Improving a nanobody against a lipocalin-like protein

The target is a lipocalin-like domain-containing protein from Halomonadaceae.

Target sequence: MTTTNATQAITAEALSGHWTLARFVYRWPDGRELAPLGAARGQLIYLTASDDQPGRMAVQVVAAERPPLDPSDEASLVAHFRSGFAYGGRWSLENATVHHDVDIASLAFWQGARLSRAVTLENGRLRLSTDEPSPQLPEGGYTTVLEWRR

Starting nanobody, numbered sequentially along the chain: EVQLVESGGGLVQPGGSLRLSCAASGFTFSNNLMYWVRQAPGKGLEWVSEINPDTGETKYPQSVRGRFTISRDNAKNTLYLQMNSLRPEDTAVYYCAKIVIIGWNPLQGNLREVRGQGTLVTVSS

Predicted complex (target, then binder):
């Protein structure tokens, strides 16, 4: 009876397991939102460390309606590639921040990077977010938000 | 190339109504987030409405909630803004807009806003 509207403790045990994507948006302070992949589908898996392995994570996200893939049409290849992403690596938790130390990724520039996210866990929903600068927009910045459920 | 052309502005008395249109081309209209912003004289841009392409959900700031209604017609590639109960403070140039993602990183998008030339709404007796 304690989970309704309650903030849950953020521990490696609480994050571990399989999560299904509920939401992926860019969010502005004035309330605007943009879903870069529209109605997206995805999964996130956190495995805890074992005796001989650090903890591992993997994530896959795709648009629910992906453009057709036509190998003879470069525009279709670009559109299809932009309609999803995947990566995996080690993970760690530092207070309310999760770190993804990426070693395998669909976008090569993520490999070797540390991708860090603010974490909240509330009513069974895991939210991972990052504030992003955007100097090409009048308001300058937004938050990337991925929400996950079990 | 993305093109957005607003129309339907004009002079109206307080309490009146106007319907703005935005003709869109150069992108797949039905699956893009579209919104309206306005710029009152001497002021910055203010967001006034948006419509979610997947769910049809609409959002408004408190300044216009209950008075403005955004809608779209995917067959005509047209976005609309119905403005009722207009007030002098609604006087502004109104723009329809979309966000263009110009980068490759979906987790940290490189974004640009595209707006049309605008249509002037003047609310005055």
């Amino acid at each position: 009876m304690t989970t309704t509207n309650a903030t849950q403790a953020i521990t490696a045990e609480a994050l571990s397991g399989h999560w299904t994507l509920a939401r992926f948006v860019y969010r502005w302070p004035d309330g605007r939102e943009l879903a870069p992949l529209g109605a997206a589908r995805g999964q996130l898996i956190y495995l805890t460390a074992s005796d001989d392995q650090p903890g591992r994570m993997a994530v896959q996200v795709v648009a629910a309606e992906r453009p057709p893939l036509d190998p003879s049409d470069e525009a279709s290849l670009v559109a299809h590639f932009r309609s999803g992403f995947a990566y995996g690596g080690r993970w760690s938790l530092e207070n309310a921040t999760v770190h993804h130390d990426v070693d395998i990724a669909s976008l090569a520039f993520w490999q070797g990077a540390r991708l860090s996210r603010a974490v909240t866990l509330e009513n069974g929903r895991l939210r991972l977010s990052t504030d992003e600068p955007s100097p090409q927009l009048p308001e300058g910045g937004y938050t990337t938000v991925l929400e996950w459920r079990r | 190339e993305v093109q957005l052309v607003e129309s339907g502005g004009g002079l109206v008395q307080p309490g009146g109504s106007l319907r703005l249109s935005c003709a869109a081309s150069g992108f797949t209209f039905s699956n893009n987030l579209m919104y309206w912003v306005r710029q009152a004289p001497g002021k910055g841009l203010e967001w006034v409405s948006e419509i979610n392409p997947d769910t049809g959900e609409t959002k408004y700031p408190q300044s216009v909630r209950g008075r403005f209604t955004i809608s779209r017609d995917n067959a005509k590639n047209t976005l609309y803004l119905q403005m009722n109960s207009l007030r002098p403070e609604d006087t502004a140039v109104y723009y329809c807009a979309k966000i263009v993602i110009i980068g490759w990183n979906p987790l940290q998008g490189n974004l640009r806003e595209v707006r049309g030339q605008g249509t002037l709404v003047t609310v005055s007796s």

All structures and binding effects described here come from computation rather than experiment.

Trial 1. N52D/N105S changes Asn52 in CDR2, which has no lasting contact with the target, and Asn105 in CDR3, which rests against target Phe109 and Trp110. The modelled interaction stays about the same, so the starting design is retained. The smaller Ser105 keeps Trp110 but gives up Phe109. Nearby binder residues gain some contacts and lose others, which may cancel out.

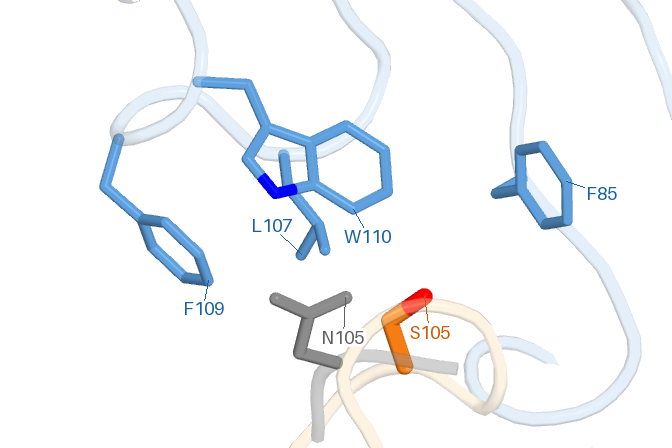
N105S is shown with the old side chain in gray, the new one in orange, and target Phe85, Leu107, Phe109 and Trp110 in blue. Here and below, any dashes link polar atoms that lie close in one sampled model; the text counts only contacts that most of the models share.

Trial 2. L111W enlarges a CDR3 leucine that sits among target Tyr26, Trp28, Leu137 and Tyr142. The variant is expected to be a weaker binder and is dropped. Its position on the target cannot be modelled reliably, so crowding by the bulky indole is only a possible explanation.

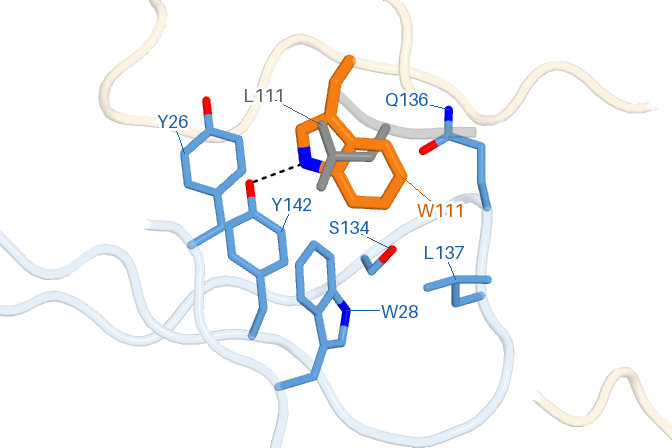
L111W is shown with target Tyr26, Trp28, Leu137 and Tyr142.

Trial 3. L33Y replaces a CDR1 leucine that leans on target Leu34. The modelled interaction gets much stronger, and this becomes the best design so far. Tyr33 lies along target Glu33, Leu34 and Ala35. Elsewhere, binder Tyr35 gains a hydrogen bond to the backbone of target Glu33, and binder Leu45 meets target Pro138. The broad ring probably covers this strand and the adjoining loop more fully than leucine can.

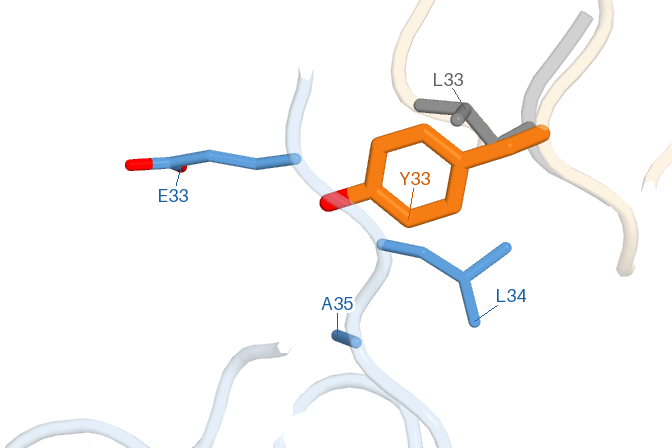
L33Y appears beside target Glu33, Leu34 and Ala35.

Trial 4. I101Y puts an aromatic ring in place of a CDR3 isoleucine that now touches target Leu34 and Pro36. The modelled interaction gets weaker, and isoleucine stays. Tyr101 only grazes target Tyr26, while binder Trp104 and Pro106 lose their packing against target Arg82 and Trp110, respectively. The ring may fit poorly here and displace the loop.

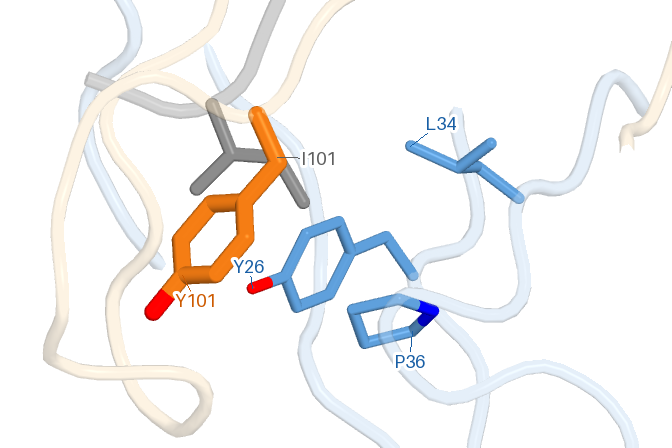
I101Y is drawn with target Tyr26, Leu34 and Pro36.

Trial 5. I101V shortens that same isoleucine, which lies against target Leu34 and Pro36, by one carbon. Predicted binding is essentially unchanged, and the mutation is not adopted. Val101 still reaches Pro36 but not Leu34, suggesting that a small branched side chain is enough at this position.

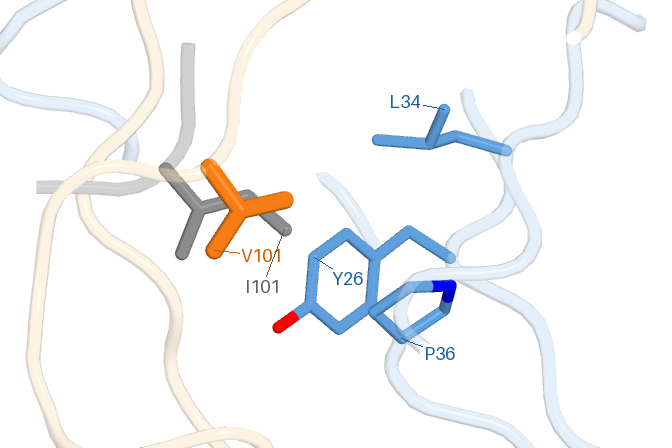
I101V is drawn with target Tyr26, Leu34 and Pro36.

Trial 6. E57S/G109P alters Glu57 in CDR2, which has no stable target partner, and Gly109 in CDR3, whose backbone hydrogen-bonds to target Tyr26 and Tyr142. The result is expected to be a stronger binder, and both mutations are carried forward. Pro109 keeps the bond to Tyr142, loses the one to Tyr26 and lays its ring against both tyrosines. Binder Tyr33 also gains a hydrogen bond to the backbone of target Ala35, while Ser57 remains unengaged. Proline may add packing and stiffen the loop, but its effect cannot be separated from that of E57S.

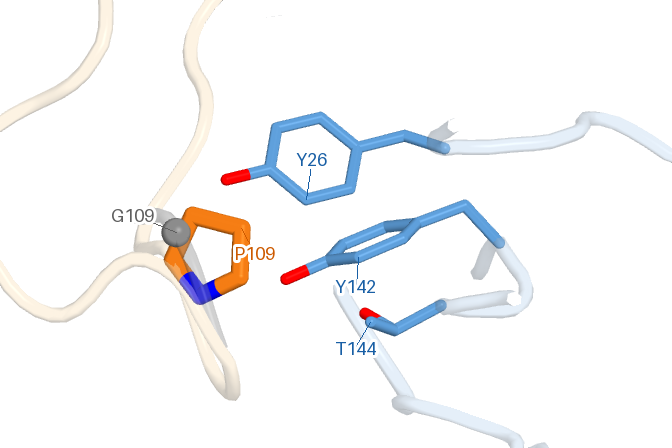
G109P is shown with target Tyr26, Tyr142 and Thr144.

Trial 7. P53S/N110R changes Pro53 in CDR2, which makes no persistent target contact, and Asn110 in CDR3, which brushes target Gln136. The modelled interaction gets much weaker, and the pair is discarded. Neither new residue settles against the target, and hydrogen bonds disappear between binder Tyr33 and target Ala35 and between binder Leu107 and target Thr144. Either mutation might disturb the shape of its loop.

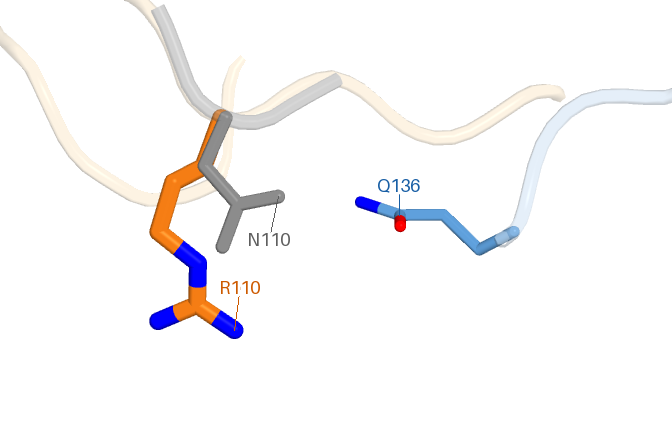
N110R appears with target Gln136.

Trial 8. L111A trims the CDR3 leucine lodged among target Tyr26, Trp28, Leu137 and Tyr142. This design is expected to be a weaker binder, so leucine remains. Ala111 makes only glancing contact with target Trp28, Gln136 and Leu137. A methyl group probably leaves this hydrophobic hollow underfilled.

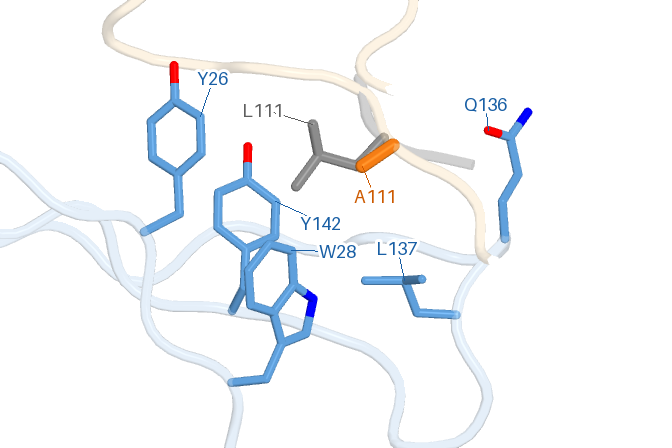
L111A is shown among target Tyr26, Trp28, Gln136, Leu137 and Tyr142.

Trial 9. Y33L/P109G restores two starting residues. Binder Tyr33 touches target Leu34 and bonds to the Ala35 backbone, while binder Pro109 rests on target Tyr26 and Tyr142. The modelled interaction gets much weaker, and the best design so far stands. No dependable bound arrangement emerges, so contacts cannot explain the loss, although its direction agrees with trials 3 and 6.

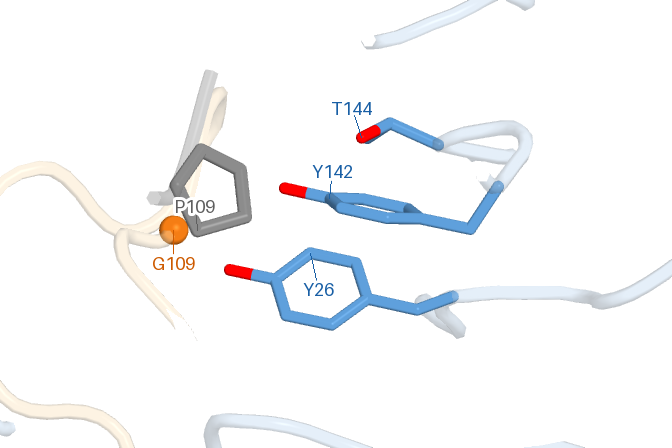
P109G is drawn with target Tyr26, Tyr142 and Thr144.

Trial 10. Y33L/W104G replaces binder Tyr33, next to target Leu34 and Ala35, and CDR3 Trp104, which lies on Phe81 and Arg82 of a target helix. A much weaker binder is expected, and neither mutation is kept. Leu33 still touches Leu34 but cannot make the side-chain bond to Ala35, and Gly104 hardly reaches Arg82. Lost aromatic surface is a likely cause, though the share due to each mutation is unknown.

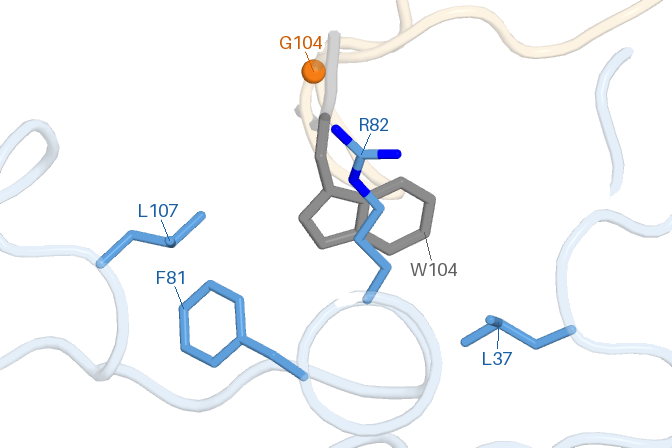
W104G is shown with target Leu37, Phe81, Arg82 and Leu107.

Trial 11. Y33R puts a long, positively charged side chain where the CDR1 tyrosine meets target Leu34 and Ala35. The modelled interaction gets much weaker, so tyrosine stays. The predicted complex is too uncertain to assign contacts. Flexible, charged arginine may be a poor substitute for a flat ring beside the nonpolar Leu34.

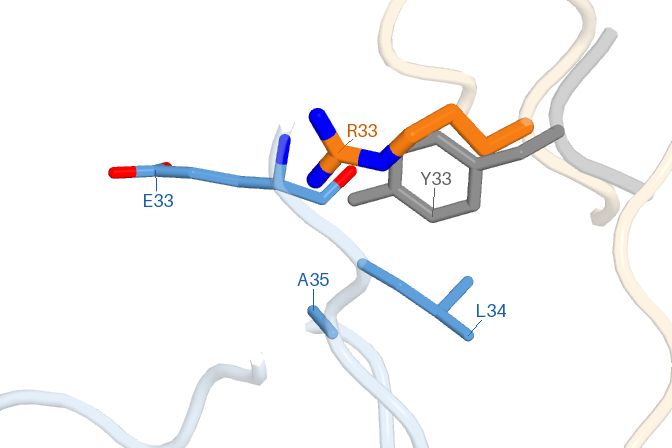
Y33R appears beside target Glu33, Leu34 and Ala35.

Trial 12. Y33S keeps a hydroxyl but removes the ring of the tyrosine that contacts target Leu34 and Ala35. The variant is expected to be a weaker binder and is set aside. Ser33 only skims those residues, and new bonds from binder Asp54 and Lys59 to the target backbone do not make up the difference. Together with the leucine and arginine results, this suggests that the site favors both a ring's surface and a hydroxyl with long reach.

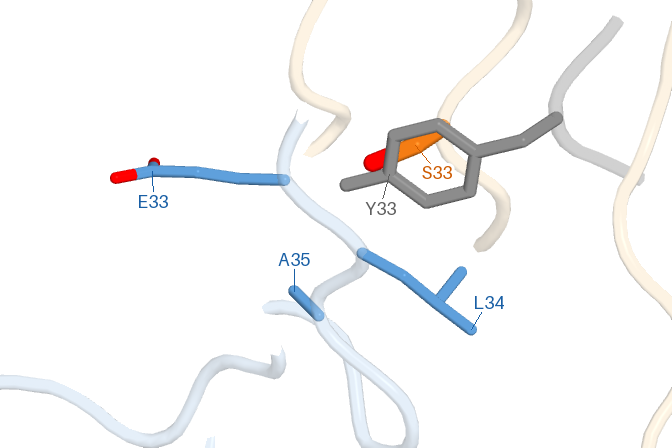
Y33S appears beside target Glu33, Leu34 and Ala35.

Trial 13. G103D adds an acidic side chain at a CDR3 glycine with no regular target contact. The modelled interaction gets stronger, making this the best design so far. Asp103 finds no steady partner either, but binder Ile102 now touches target Gln136 and binder Trp104 hydrogen-bonds to the backbone of target Arg82. Binder Leu111 loses contact with target Tyr26. The benefit seems indirect, perhaps because replacing glycine restricts the loop to a useful shape.

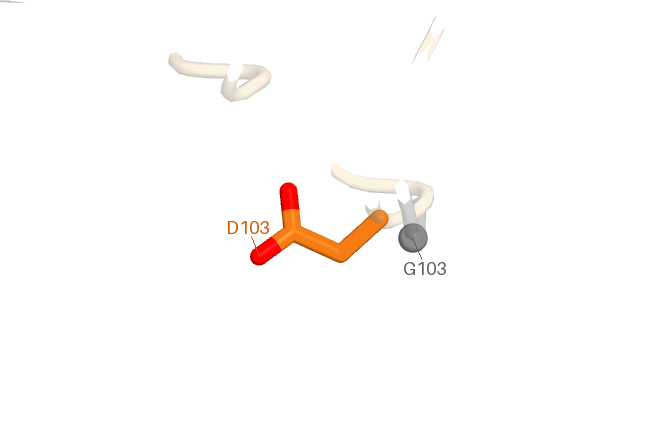
G103D is shown alone, with no target residue near enough to draw.

Trial 14. P109G/L111P moves a proline along CDR3. Pro109 lies against target Tyr26 and Tyr142, and Leu111 contacts target Trp28, Leu137 and Tyr142 while its backbone bonds to target Ser134. The modelled interaction gets weaker, and the pair is dropped. Gly109 hydrogen-bonds to both tyrosines but has no ring to lay on them. Pro111 touches Tyr26, Trp28 and Tyr142 but loses Leu137 and the Ser134 bond, plausibly because proline is compact and lacks a backbone NH. Either change could be responsible.

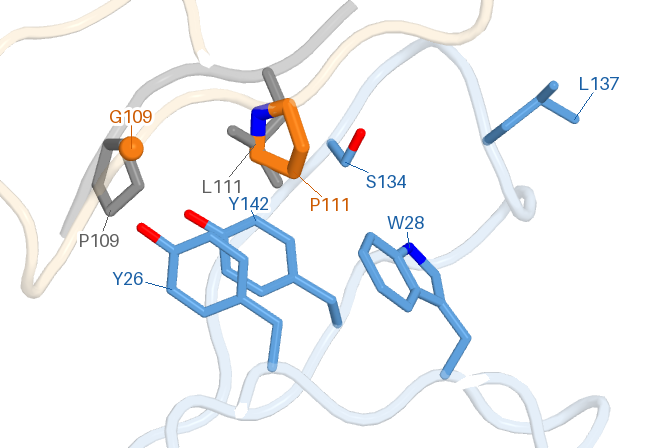
P109G/L111P is shown with target Tyr26, Trp28, Ser134, Leu137 and Tyr142.

Trial 15. K59Y/P106L changes CDR2 Lys59, which forms a salt bridge with target Glu33 and bonds to the Gly31 backbone, and CDR3 Pro106, which sits against target Phe85, Leu107 and Trp110. A weaker binder is expected, so the best design so far is unchanged. Tyr59 holds neither of lysine's partners. Leu106 keeps its backbone bond to target Tyr26 and now meets target Phe24, Pro36, Leu37 and Phe85, but binder Trp104 loses much of its grip. The cost could come from the missing charge pair, a reshaped loop or both.

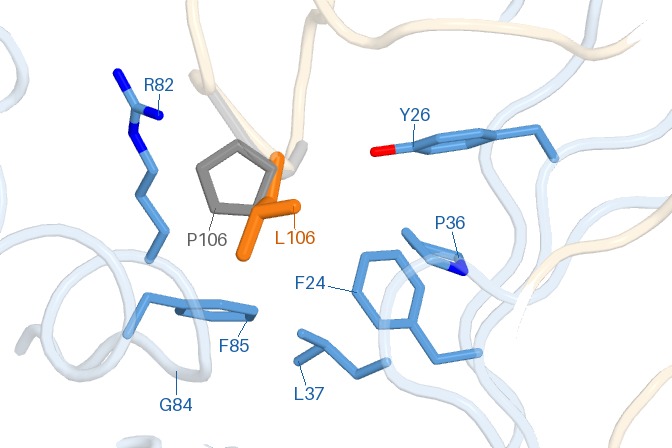
P106L is drawn with target Phe24, Tyr26, Pro36, Leu37 and Phe85.

Trial 16. I102Y/L107V alters CDR3 Ile102, which touches target Gln136, and binder Leu107, which nestles among target Phe24, Phe85 and Trp110 and bonds through its backbone to target Thr144. The modelled interaction gets much weaker, and both mutations are discarded. Tyr102 finds no stable contact, Val107 retains only Trp110, and binder Trp104 loses its contact with target Phe81 and its bond to Arg82. Valine may be too short for this aromatic pocket, although the tyrosine could also contribute.

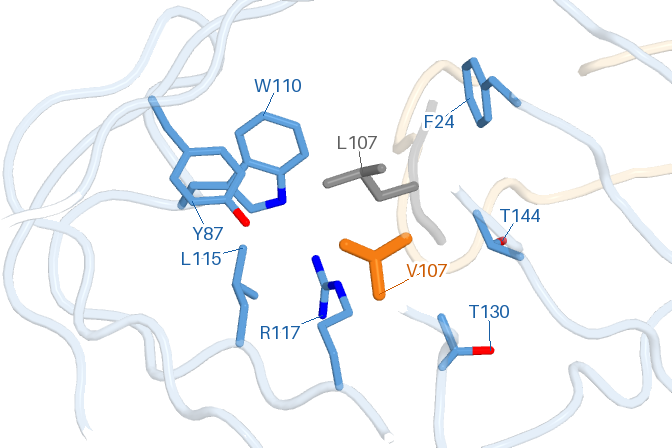
L107V is shown with target Phe24, Tyr87, Trp110 and Thr144.

The best design overall comes from trial 13 and carries L33Y/E57S/G103D/G109P. It is expected to be a much stronger binder than the starting nanobody, and its interface is predicted with confidence.

Final sequence: EVQLVESGGGLVQPGGSLRLSCAASGFTFSNNYMYWVRQAPGKGLEWVSEINPDTGSTKYPQSVRGRFTISRDNAKNTLYLQMNSLRPEDTAVYYCAKIVIIDWNPLQPNLREVRGQGTLVTVSS

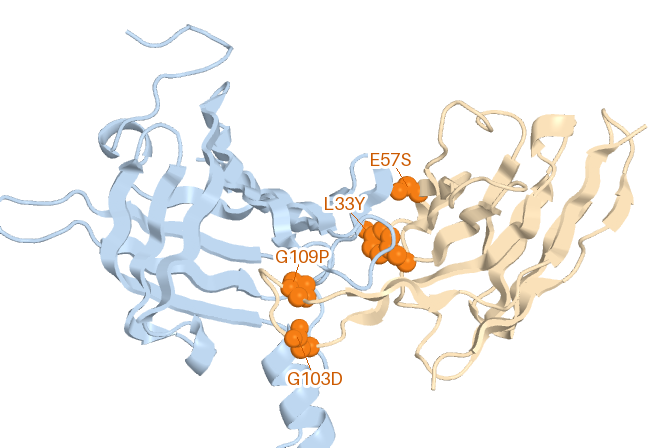
The whole final complex is shown with the target in pale blue, the binder in pale orange and the side chains that differ from the start as orange spheres.

Against this target, the predictions favor a CDR3 that fits hydrophobic side chains closely to an aromatic surface. Binder Trp104 covers target Phe81 and Arg82, binder Pro106 and Leu107 meet target Phe85 and Trp110, and binder Pro109 and Leu111 adjoin target Tyr142, with backbone hydrogen bonds securing the loop. Leucine at binder position 111 does better than alanine or tryptophan, whereas support for the other four residues comes from contacts and paired mutations. Position 101 suits isoleucine or valine, and position 103 favors aspartate over glycine despite having no steady target contact.

Outside CDR3, the clearest predicted preference is for tyrosine at binder position 33, lying along target Leu34 and bonding to the Ala35 backbone. Binder Lys59 and Glu113 supply charges complementary to target Glu33 and Arg32. The predictions argue against leucine, serine or arginine at binder position 33 and against bulky rings at 101 or 111. They also advise caution with residues that make little contact, since changing Pro53 and Asn110 together is predicted to be very costly.